# Substitutions in a minibinder against a DUF7674 protein

The target is a DUF7674 domain-containing protein from the Chryseobacterium group.

Target sequence: MNYKEAVSEIIKVIPQSKKDFSETYISNNPYMVINTFLRYIKKSIQENNNEVIQQYFQKMNDLYEKGDAALKNAVENVFIYSLDSLTFSCKAVRRQEIFSMLSLSLNKKYLHQVYKSGL

Starting minibinder sequence: SEEIKKELKKLKEQLREILKEIKKGNIKNFFELFVKFLKVYQEYSRILIKYDIQDPEVEELEEKGEEAIHKHGKKVYKKEQ

Here is the predicted structure of the unmutated complex.
Amino acid sequence: MNYKEAVSEIIKVIPQSKKDFSETYISNNPYMVINTFLRYIKKSIQENNNEVIQQYFQKMNDLYEKGDAALKNAVENVFIYSLDSLTFSCKAVRRQEIFSMLSLSLNKKYLHQVYKSGL
Amino acid sequence: SEEIKKELKKLKEQLREILKEIKKGNIKNFFELFVKFLKVYQEYSRILIKYDIQDPEVEELEEKGEEAIHKHGKKVYKKEQ
């Protein structure tokens, strides 16, 4: 799966994102594609809509698992490095609940990053 | 603690410096700077979460990062065409 196919997959779960991806500077860059998806994830967390959050995390898990090298790199560098900021306003129990929606592969990437940083 | 306050000040200075570099509009390193901003912002956020620190600048820096990425990302894309 390349990042253009990822745009199609994101629009399937977030039809209103089609307008964002009509901007070619967004849709032609895997980092901007994942960053745009993150804005919708952040909004779903702020709205406390658990079903939507799970649906979006499942889609992100699928993008990572099926993604080519460029798409996997974008998920690792954009999504994983944004997880703390995405959940910043959440209480500890809620933050753990959201983190439990990560696939094993993505959870391992996050933990590796935390372990390496020493924080 | 004083050590944590010093580390937070350092990270915020790094974030502002990265934003300044992004605003210069250098095509060659724009996405490298974008990823660097996210990495430093994650460290900053993690410290705030770990020590339960309320920092009013956290939302400001996030908003400025998002604005810079879109404003200057448009310029980078235009020049690559």

Every structure and binding outcome here is a prediction drawn from a modeled interface, not a measurement.

1. The first candidate changes lysine 39 to methionine and arginine 46 to tyrosine in the binder's second helix. Lys39 rests against target Tyr81, while Arg46 forms a salt bridge with target Asp84, hydrogen bonds to Ser117 and touches Val114. With these substitutions in place, the binder is predicted to fall far below the starting design, which remains the current lead. Met39 still meets Tyr81, and Tyr46 lies against Asp84 and Val114 without arginine's polar bonds. The lost charge pair is a likely cause, though neither substitution is tested alone.

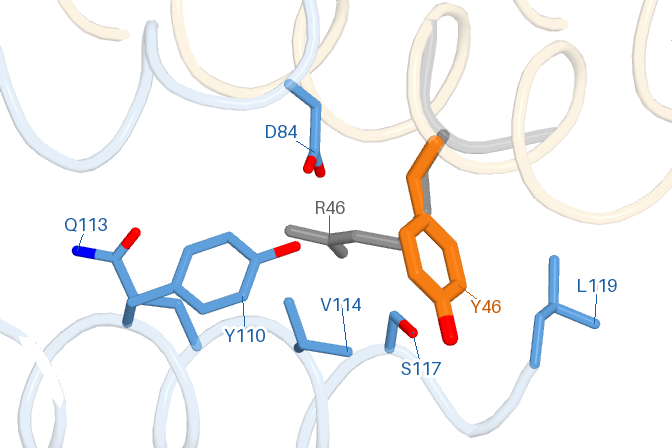
Arginine 46 to tyrosine near target Asp84, Val114 and Ser117, with the old side chain in gray, the new one in orange and target residues in blue. Throughout, dashed lines are the polar contacts of just the one model drawn; the text goes by what most predictions agree on, which may be fewer bonds.

2. Next, isoleucine 49 to arginine replaces a second-helix side chain that contacts target Asp84, Phe88 and Arg95. For this binder, the substitution is predicted to hinder binding, and it is dropped. Arg49 hydrogen bonds to the backbone of target Thr87 and Phe88, but brings its positive charge close to Arg95. In this setting, the new bonds may not repay the repulsion and the lost contact with Asp84.

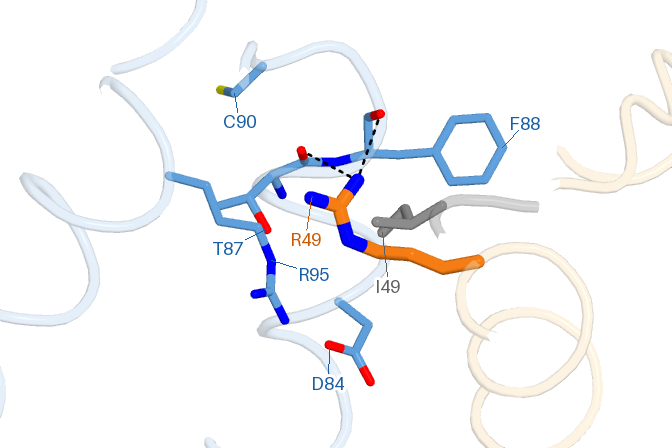
Isoleucine 49 to arginine near target Thr87, Phe88 and Arg95.

3. This candidate combines glutamine 42 to arginine with arginine 46 to aspartate. Gln42 hydrogen bonds to the backbone of target Ile80, Leu83 and Asp84 and leans on Tyr81, while Arg46 pairs with Asp84. Our model suggests that the combination severely hinders recognition of the target, so the lead stands. No reliable bound arrangement emerges. Plausibly, an aspartate facing Asp84 turns attraction into repulsion, and arginine cannot reproduce glutamine's fit against the backbone.

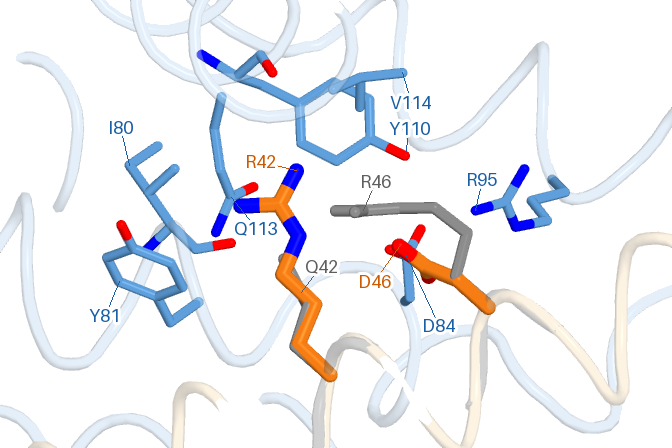
Glutamine 42 to arginine and arginine 46 to aspartate, laid onto the earlier design's pose near target Ile80, Tyr81 and Asp84.

4. In the third helix, histidine 70 to asparagine alters a residue that hydrogen bonds to target Tyr25 and nestles against Tyr25, Ile26 and Met32. With asparagine in place, the binder is predicted to underperform the current lead by a wide margin and is set aside. The model cannot place it on the target with confidence. Asparagine can also hydrogen bond, so the missing ingredient may be the reach and surface of the histidine ring.

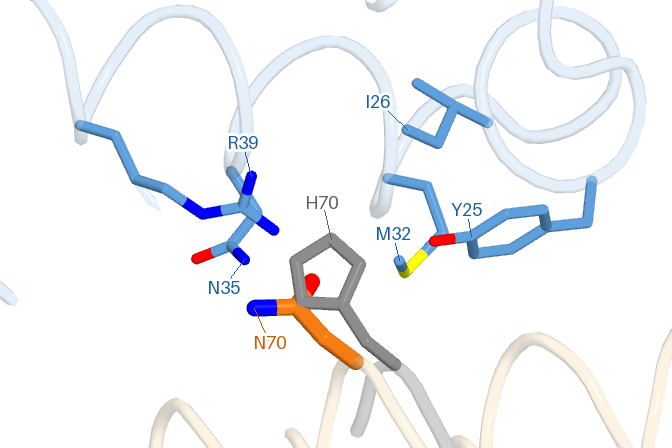
Histidine 70 to asparagine near target Tyr25, Ile26 and Met32.

5. Phenylalanine 31 to tyrosine comes with tyrosine 77 to leucine. Phe31 contacts target Asn29 and Tyr31, while the binder's Tyr77 hydrogen bonds to target Thr24 and Asn28 and lies against Tyr25. The pair is predicted to hinder binding greatly, and neither is kept. The binder's new Tyr31 bonds to the backbone of target Tyr25, but Leu77 only grazes Glu23 and Thr24. Losing the ring and hydroxyl at position 77 probably loosens this end of the interface, though either substitution could contribute.

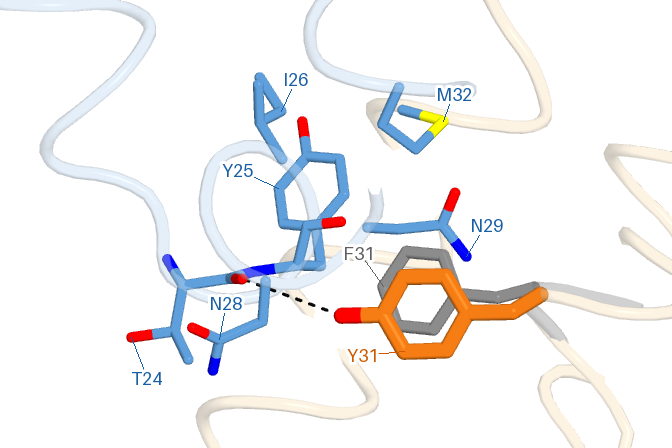
Phenylalanine 31 to tyrosine near target Tyr25, Asn29 and Met32, with the old binder laid onto the new pose.

6. Glutamine 42 to arginine now accompanies histidine 70 to asparagine, replacing the residues that bond to the target backbone around Asp84 and to target Tyr25. Our model suggests that this strongly impairs recognition, leaving the lead unchanged. Arg42 hydrogen bonds to target Gln113 instead of the backbone, and Asn70 makes only faint contact with Tyr25 and its neighbors. Since Asn70 alone already fares very poorly, this says little about Arg42 except that it offers no rescue.

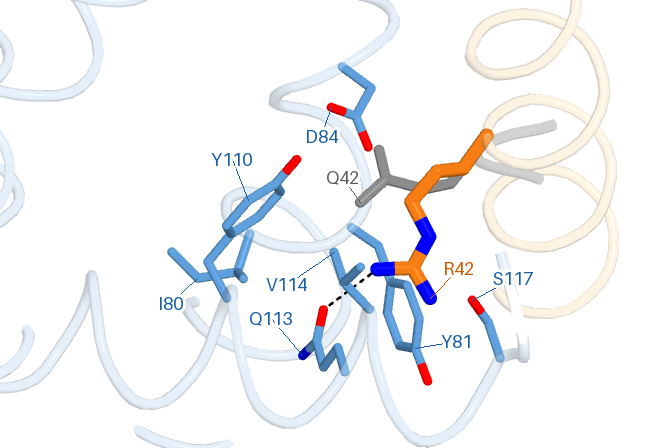
Glutamine 42 to arginine near target Tyr81, Asp84 and Gln113.

7. Isoleucine 49 to tyrosine puts an aromatic ring where isoleucine touches target Asp84, Phe88 and Arg95. With tyrosine in place, the binder is predicted to trail the current lead badly and is discarded. Tyr49 hydrogen bonds to Arg95 but loses Phe88, and the binder's Gln42 gives up its bond to the backbone of target Leu83. The rigid ring may fit this spot poorly, at a cost that its hydrogen bond cannot offset.

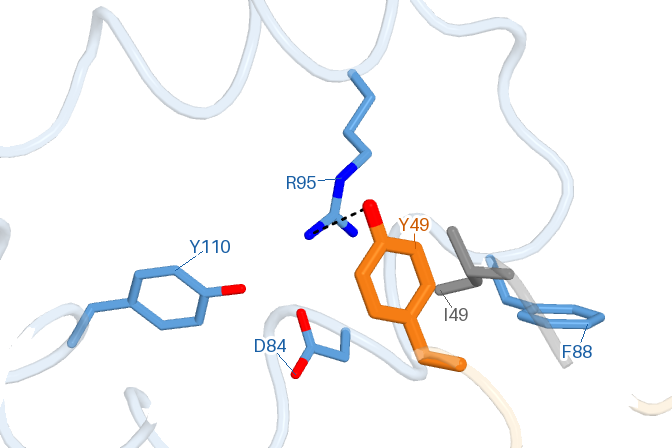
Isoleucine 49 to tyrosine near target Asp84, Phe88 and Arg95.

8. This candidate pairs lysine 50 to methionine with histidine 70 to phenylalanine. Lys50 has no lasting contact with the target, whereas His70 bonds to target Tyr25 and touches Ile26 and Met32. For this binder, the pair is predicted to weaken binding, and it is not adopted. Met50 reaches target Leu119, and Phe70 meets Ile26, Met32, Asn35 and Arg39 but leaves Tyr25. Phenylalanine supplies a ring without a hydrogen-bonding group, which may explain the decline, although Met50 could share in it.

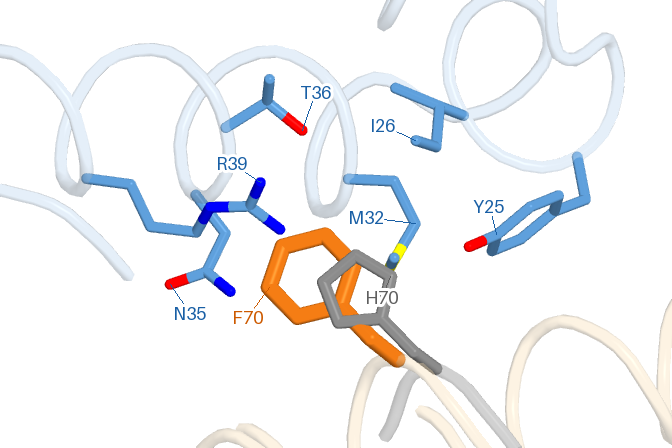
Histidine 70 to phenylalanine near target Tyr25, Ile26, Met32 and Arg39.

9. Valine 35 to tryptophan enlarges a second-helix residue that sits against target Tyr31 and Asn77. Our model suggests that this hinders recognition of the target, so valine stays. Trp35 touches target Tyr31, Met32 and Asn35, but the binder's Phe31 and Phe34 both lose their hold on Tyr31. The bulky ring seems to make its contacts at its neighbors' expense.

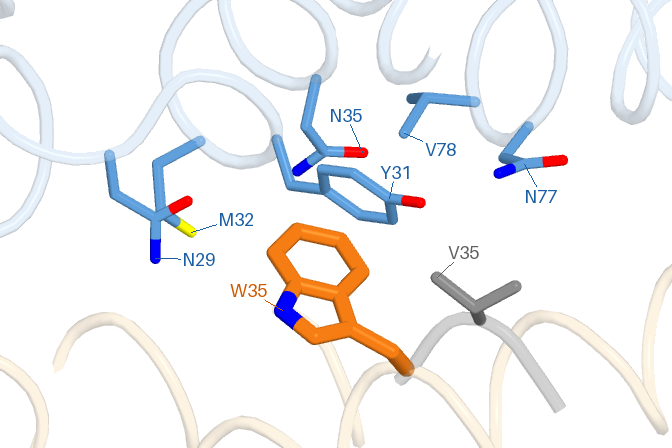
Valine 35 to tryptophan near target Tyr31, Met32, Asn35 and Asn77.

10. Glutamate 62 to valine and histidine 70 to glycine both fall in the third helix. Glu62 forms a salt bridge with target Lys42, and His70 bonds to target Tyr25. With both in place, the binder is predicted to perform far worse than the current lead, which is retained. The model finds no convincing way to dock it. Both polar anchors are gone and glycine tends to destabilize helices, so several causes are possible.

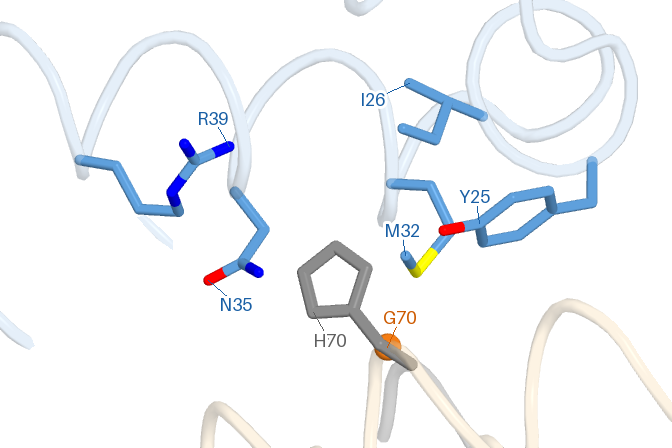
Histidine 70 to glycine near target Tyr25, Ile26 and Met32.

11. Glutamate 43 to lysine is combined with isoleucine 49 to arginine. Glu43 makes no persistent target contact, while Ile49 touches target Asp84, Phe88 and Arg95. For this binder, the pair is predicted to help binding, and the candidate becomes the current lead. Lys43 lies against target Leu119, and Arg49 hydrogen bonds to the backbone of Phe88 and Cys90, though it remains near the like-charged Arg95. Because Arg49 alone fares worse, Lys43 appears to tip the balance, perhaps by securing the end of the target sequence. Whether Lys43 would suffice alone is untested.

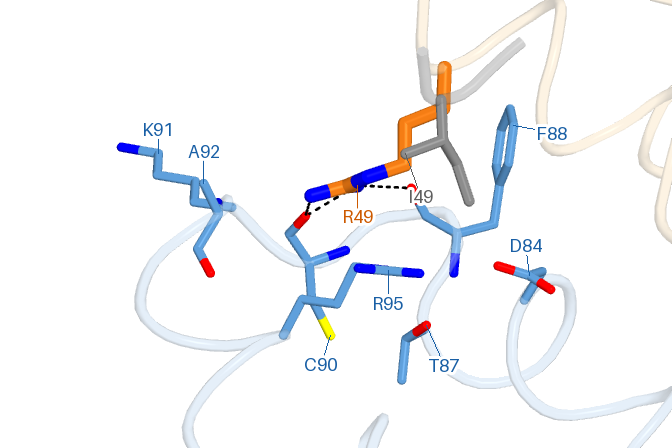
Isoleucine 49 to arginine near target Phe88, Cys90 and Arg95.

12. Phenylalanine 34 to leucine trims a second-helix residue that, in the current lead, spans target Tyr31, Asn35 and Val78. Our model suggests that the substitution reduces recognition of the target, and phenylalanine is kept. Leu34 just brushes Tyr31. Being hydrophobic is apparently not enough here, as the site seems to need the length and breadth of the ring.

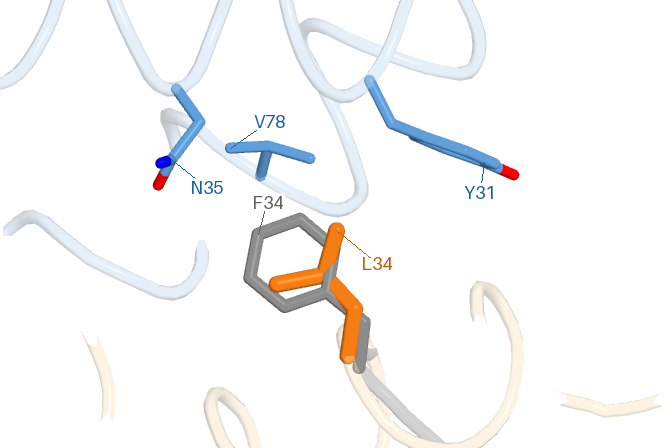
Phenylalanine 34 to leucine near target Tyr31, Asn35 and Val78.

13. Glycine 73 to alanine adds a methyl group in the third helix, where glycine scarcely meets target Tyr25. With alanine in place, the binder is predicted to outperform the current lead and replaces it. Ala73 fits against target Tyr25 and Met32, and the binder's Phe30 now reaches Met32, although Phe31, His70 and Tyr77 each give up some contact. The methyl probably fills a small gap, and alanine's preference for helices may also steady the binder.

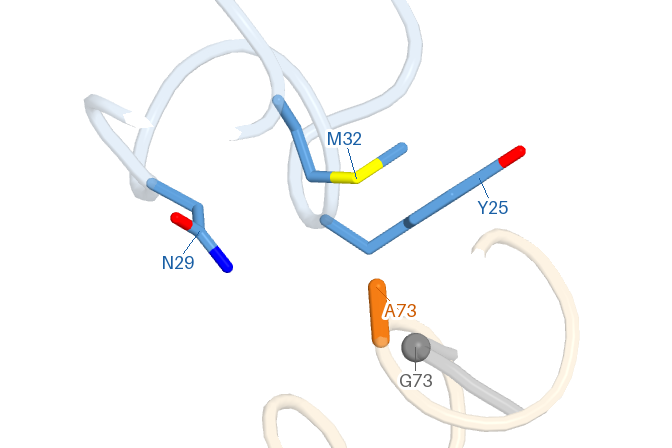
Glycine 73 to alanine near target Tyr25 and Met32.

14. Isoleucine 69 to glutamate arrives with lysine 74 to proline. In the third helix, Ile69 rests on target Met32 and Lys74 on target Tyr25. Together they are predicted to hinder binding substantially, so the lead is unchanged. Glu69 gains a hydrogen bond to target Asn35 and a salt bridge with Arg39, and Pro74 still touches Tyr25. However, the binder's Phe30 and position 69 lose Met32, and Phe34 loses target Tyr31 and Val78. Lost hydrophobic contact, a helix distorted by proline, or both may outweigh the new polar bonds.

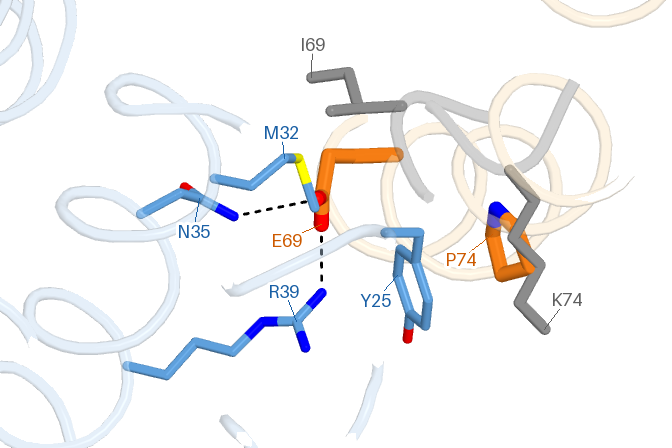
Isoleucine 69 to glutamate and lysine 74 to proline near target Tyr25, Met32, Asn35 and Arg39.

15. Glutamate 7 to leucine, in the first helix, is joined by isoleucine 27 to proline, in the loop that follows. Neither original residue keeps contact with the target. Our model suggests that the pair enhances recognition, and both are carried forward in a new lead. Neither new residue engages the target, so contacts do not explain the gain. Leucine may favor the helix and proline may stiffen the loop, but their effects cannot be separated.

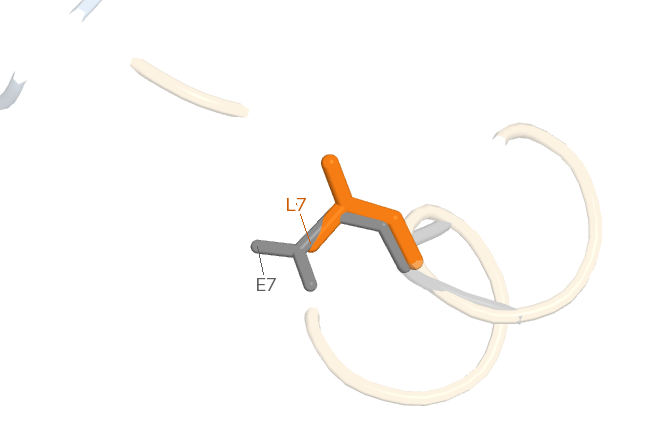
Glutamate 7 to leucine, with no target residue close enough to be drawn.

16. Glutamate 32 to proline changes a residue early in the second helix that has no regular partner on the target. With proline in place, the binder is predicted to roughly match the current lead, which is kept. Pro32 likewise stays clear of the target. Proline is often tolerated near the start of a helix, where its missing backbone NH matters less, and that may apply here.

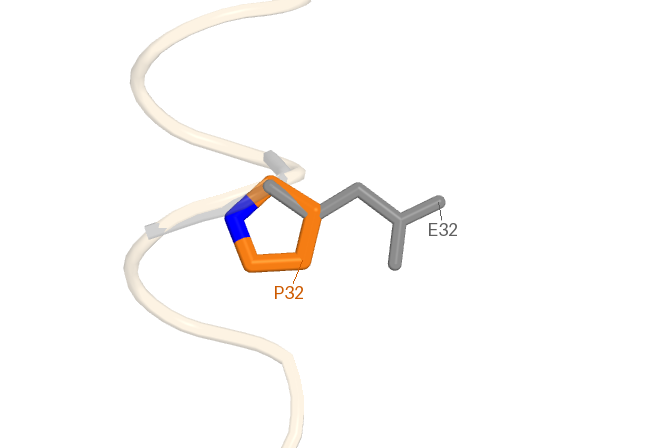
Glutamate 32 to proline, with no target residue near enough to be shown.

17. Leucine 19 to isoleucine accompanies histidine 70 to methionine. Leu19, in the first helix, lies outside the interface, while His70 bonds to target Tyr25 and touches Met32. For this binder, the pair is predicted to hinder binding and is passed over. Ile19 remains uninvolved with the target. Met70 contacts target Tyr25, Met32 and Arg39 without the hydrogen bond, and the binder's Ile69 loses Met32. This again suggests that bulk alone cannot replace histidine, though Ile19 might also affect the fold.

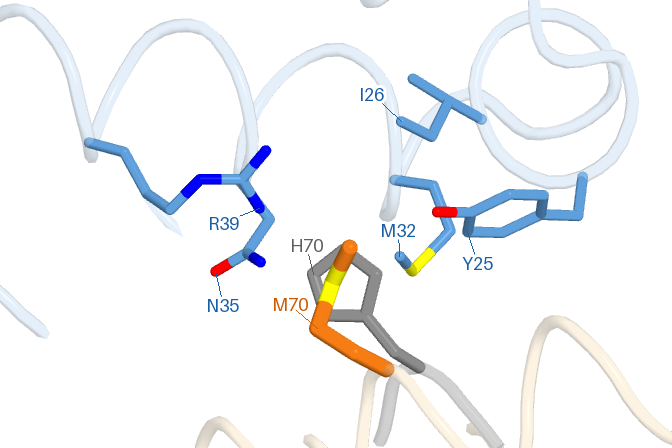
Histidine 70 to methionine near target Tyr25, Met32 and Arg39.

18. Leucine 61 to isoleucine reshapes a third-helix residue with no sustained target contact. Our model suggests that this has little effect on recognition, and the lead keeps leucine. Ile61 does not engage the target either. Exchanging hydrophobic side chains of equal size probably leaves the binding face much as it was.

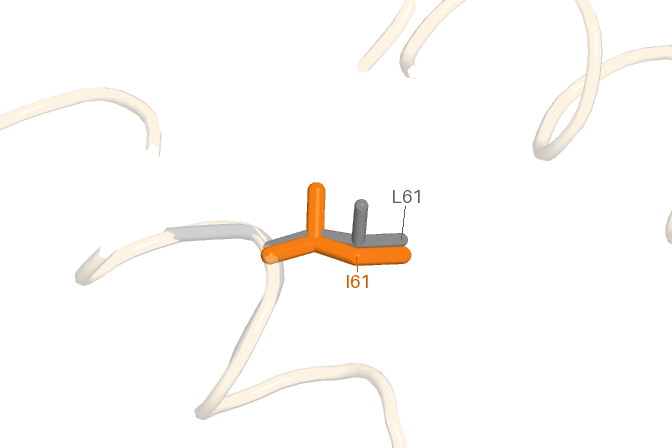
Leucine 61 to isoleucine, with no target residue within drawing range.

19. Serine 45 to arginine is paired with arginine 46 to phenylalanine. Ser45 touches target Phe88. In the current lead, Arg46 forms a salt bridge with target Asp84, hydrogen bonds to Tyr110 and contacts Val114 and Leu119, with Arg95 close by. With both substitutions in place, the binder is predicted to underperform the lead, and neither is kept. Arg45 meets target Ser85 and Phe88 but approaches the positive Lys42, while Phe46 retains only Leu119. The lost salt bridge and the new repulsion may both contribute.

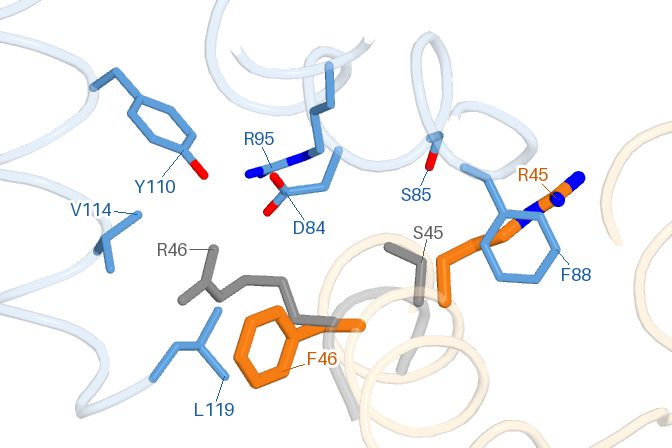
Serine 45 to arginine and arginine 46 to phenylalanine near target Asp84, Ser85, Phe88 and Leu119.

The best design overall is candidate 15, which carries glutamate 7 to leucine, isoleucine 27 to proline, glutamate 43 to lysine, isoleucine 49 to arginine and glycine 73 to alanine. It is predicted to bind far better than the starting design, with a confidently modeled interface.

Final minibinder sequence: SEEIKKLLKKLKEQLREILKEIKKGNPKNFFELFVKFLKVYQKYSRILRKYDIQDPEVEELEEKGEEAIHKHAKKVYKKEQ

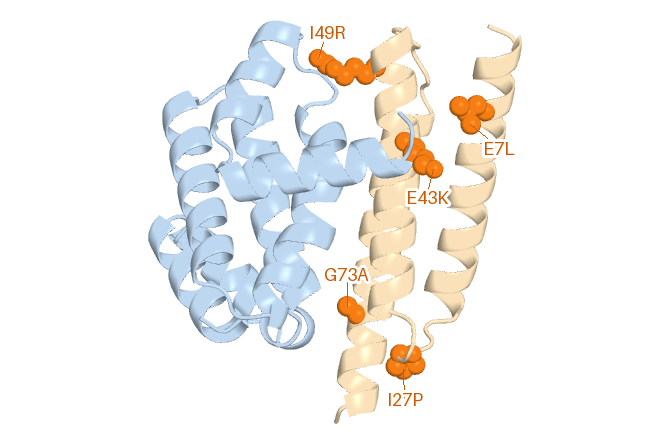
The whole final complex, with the target in pale blue, the binder in pale orange and side chains that differ from the start as orange spheres.

The predictions favor a binder that grips this target with its second and third helices. On the second, they favor an aromatic ring at position 34 against target Tyr31 and Val78, with a compact residue beside it at 35. Further along, Gln42 and Arg46 engage target Asp84, and every candidate replacing either fares worse, although always alongside another substitution. Lys43 and Arg49 are favored as a pair, reaching target Leu119 and the backbone around Phe88.

On the third helix, the predictions favor histidine at 70, which offers target Tyr25 both a ring and a hydrogen bond, and a small alanine at 73 against Tyr25 and Met32. The best design also retains hydrophobic Ile69 against target Met32, Tyr77 bonded to target Thr24, and Glu62 and Glu66 facing the target's basic patch at Arg39 and Lys42. Away from the interface, Leu7 and Pro27 are favored together.

The predictions argue against tryptophan at 35, tyrosine at 49, arginine at 49 without Lys43, and smaller side chains at 34 or 70. They also caution against removing the positive charge that faces target Asp84, and against combining a charge at 69 with a proline at 74.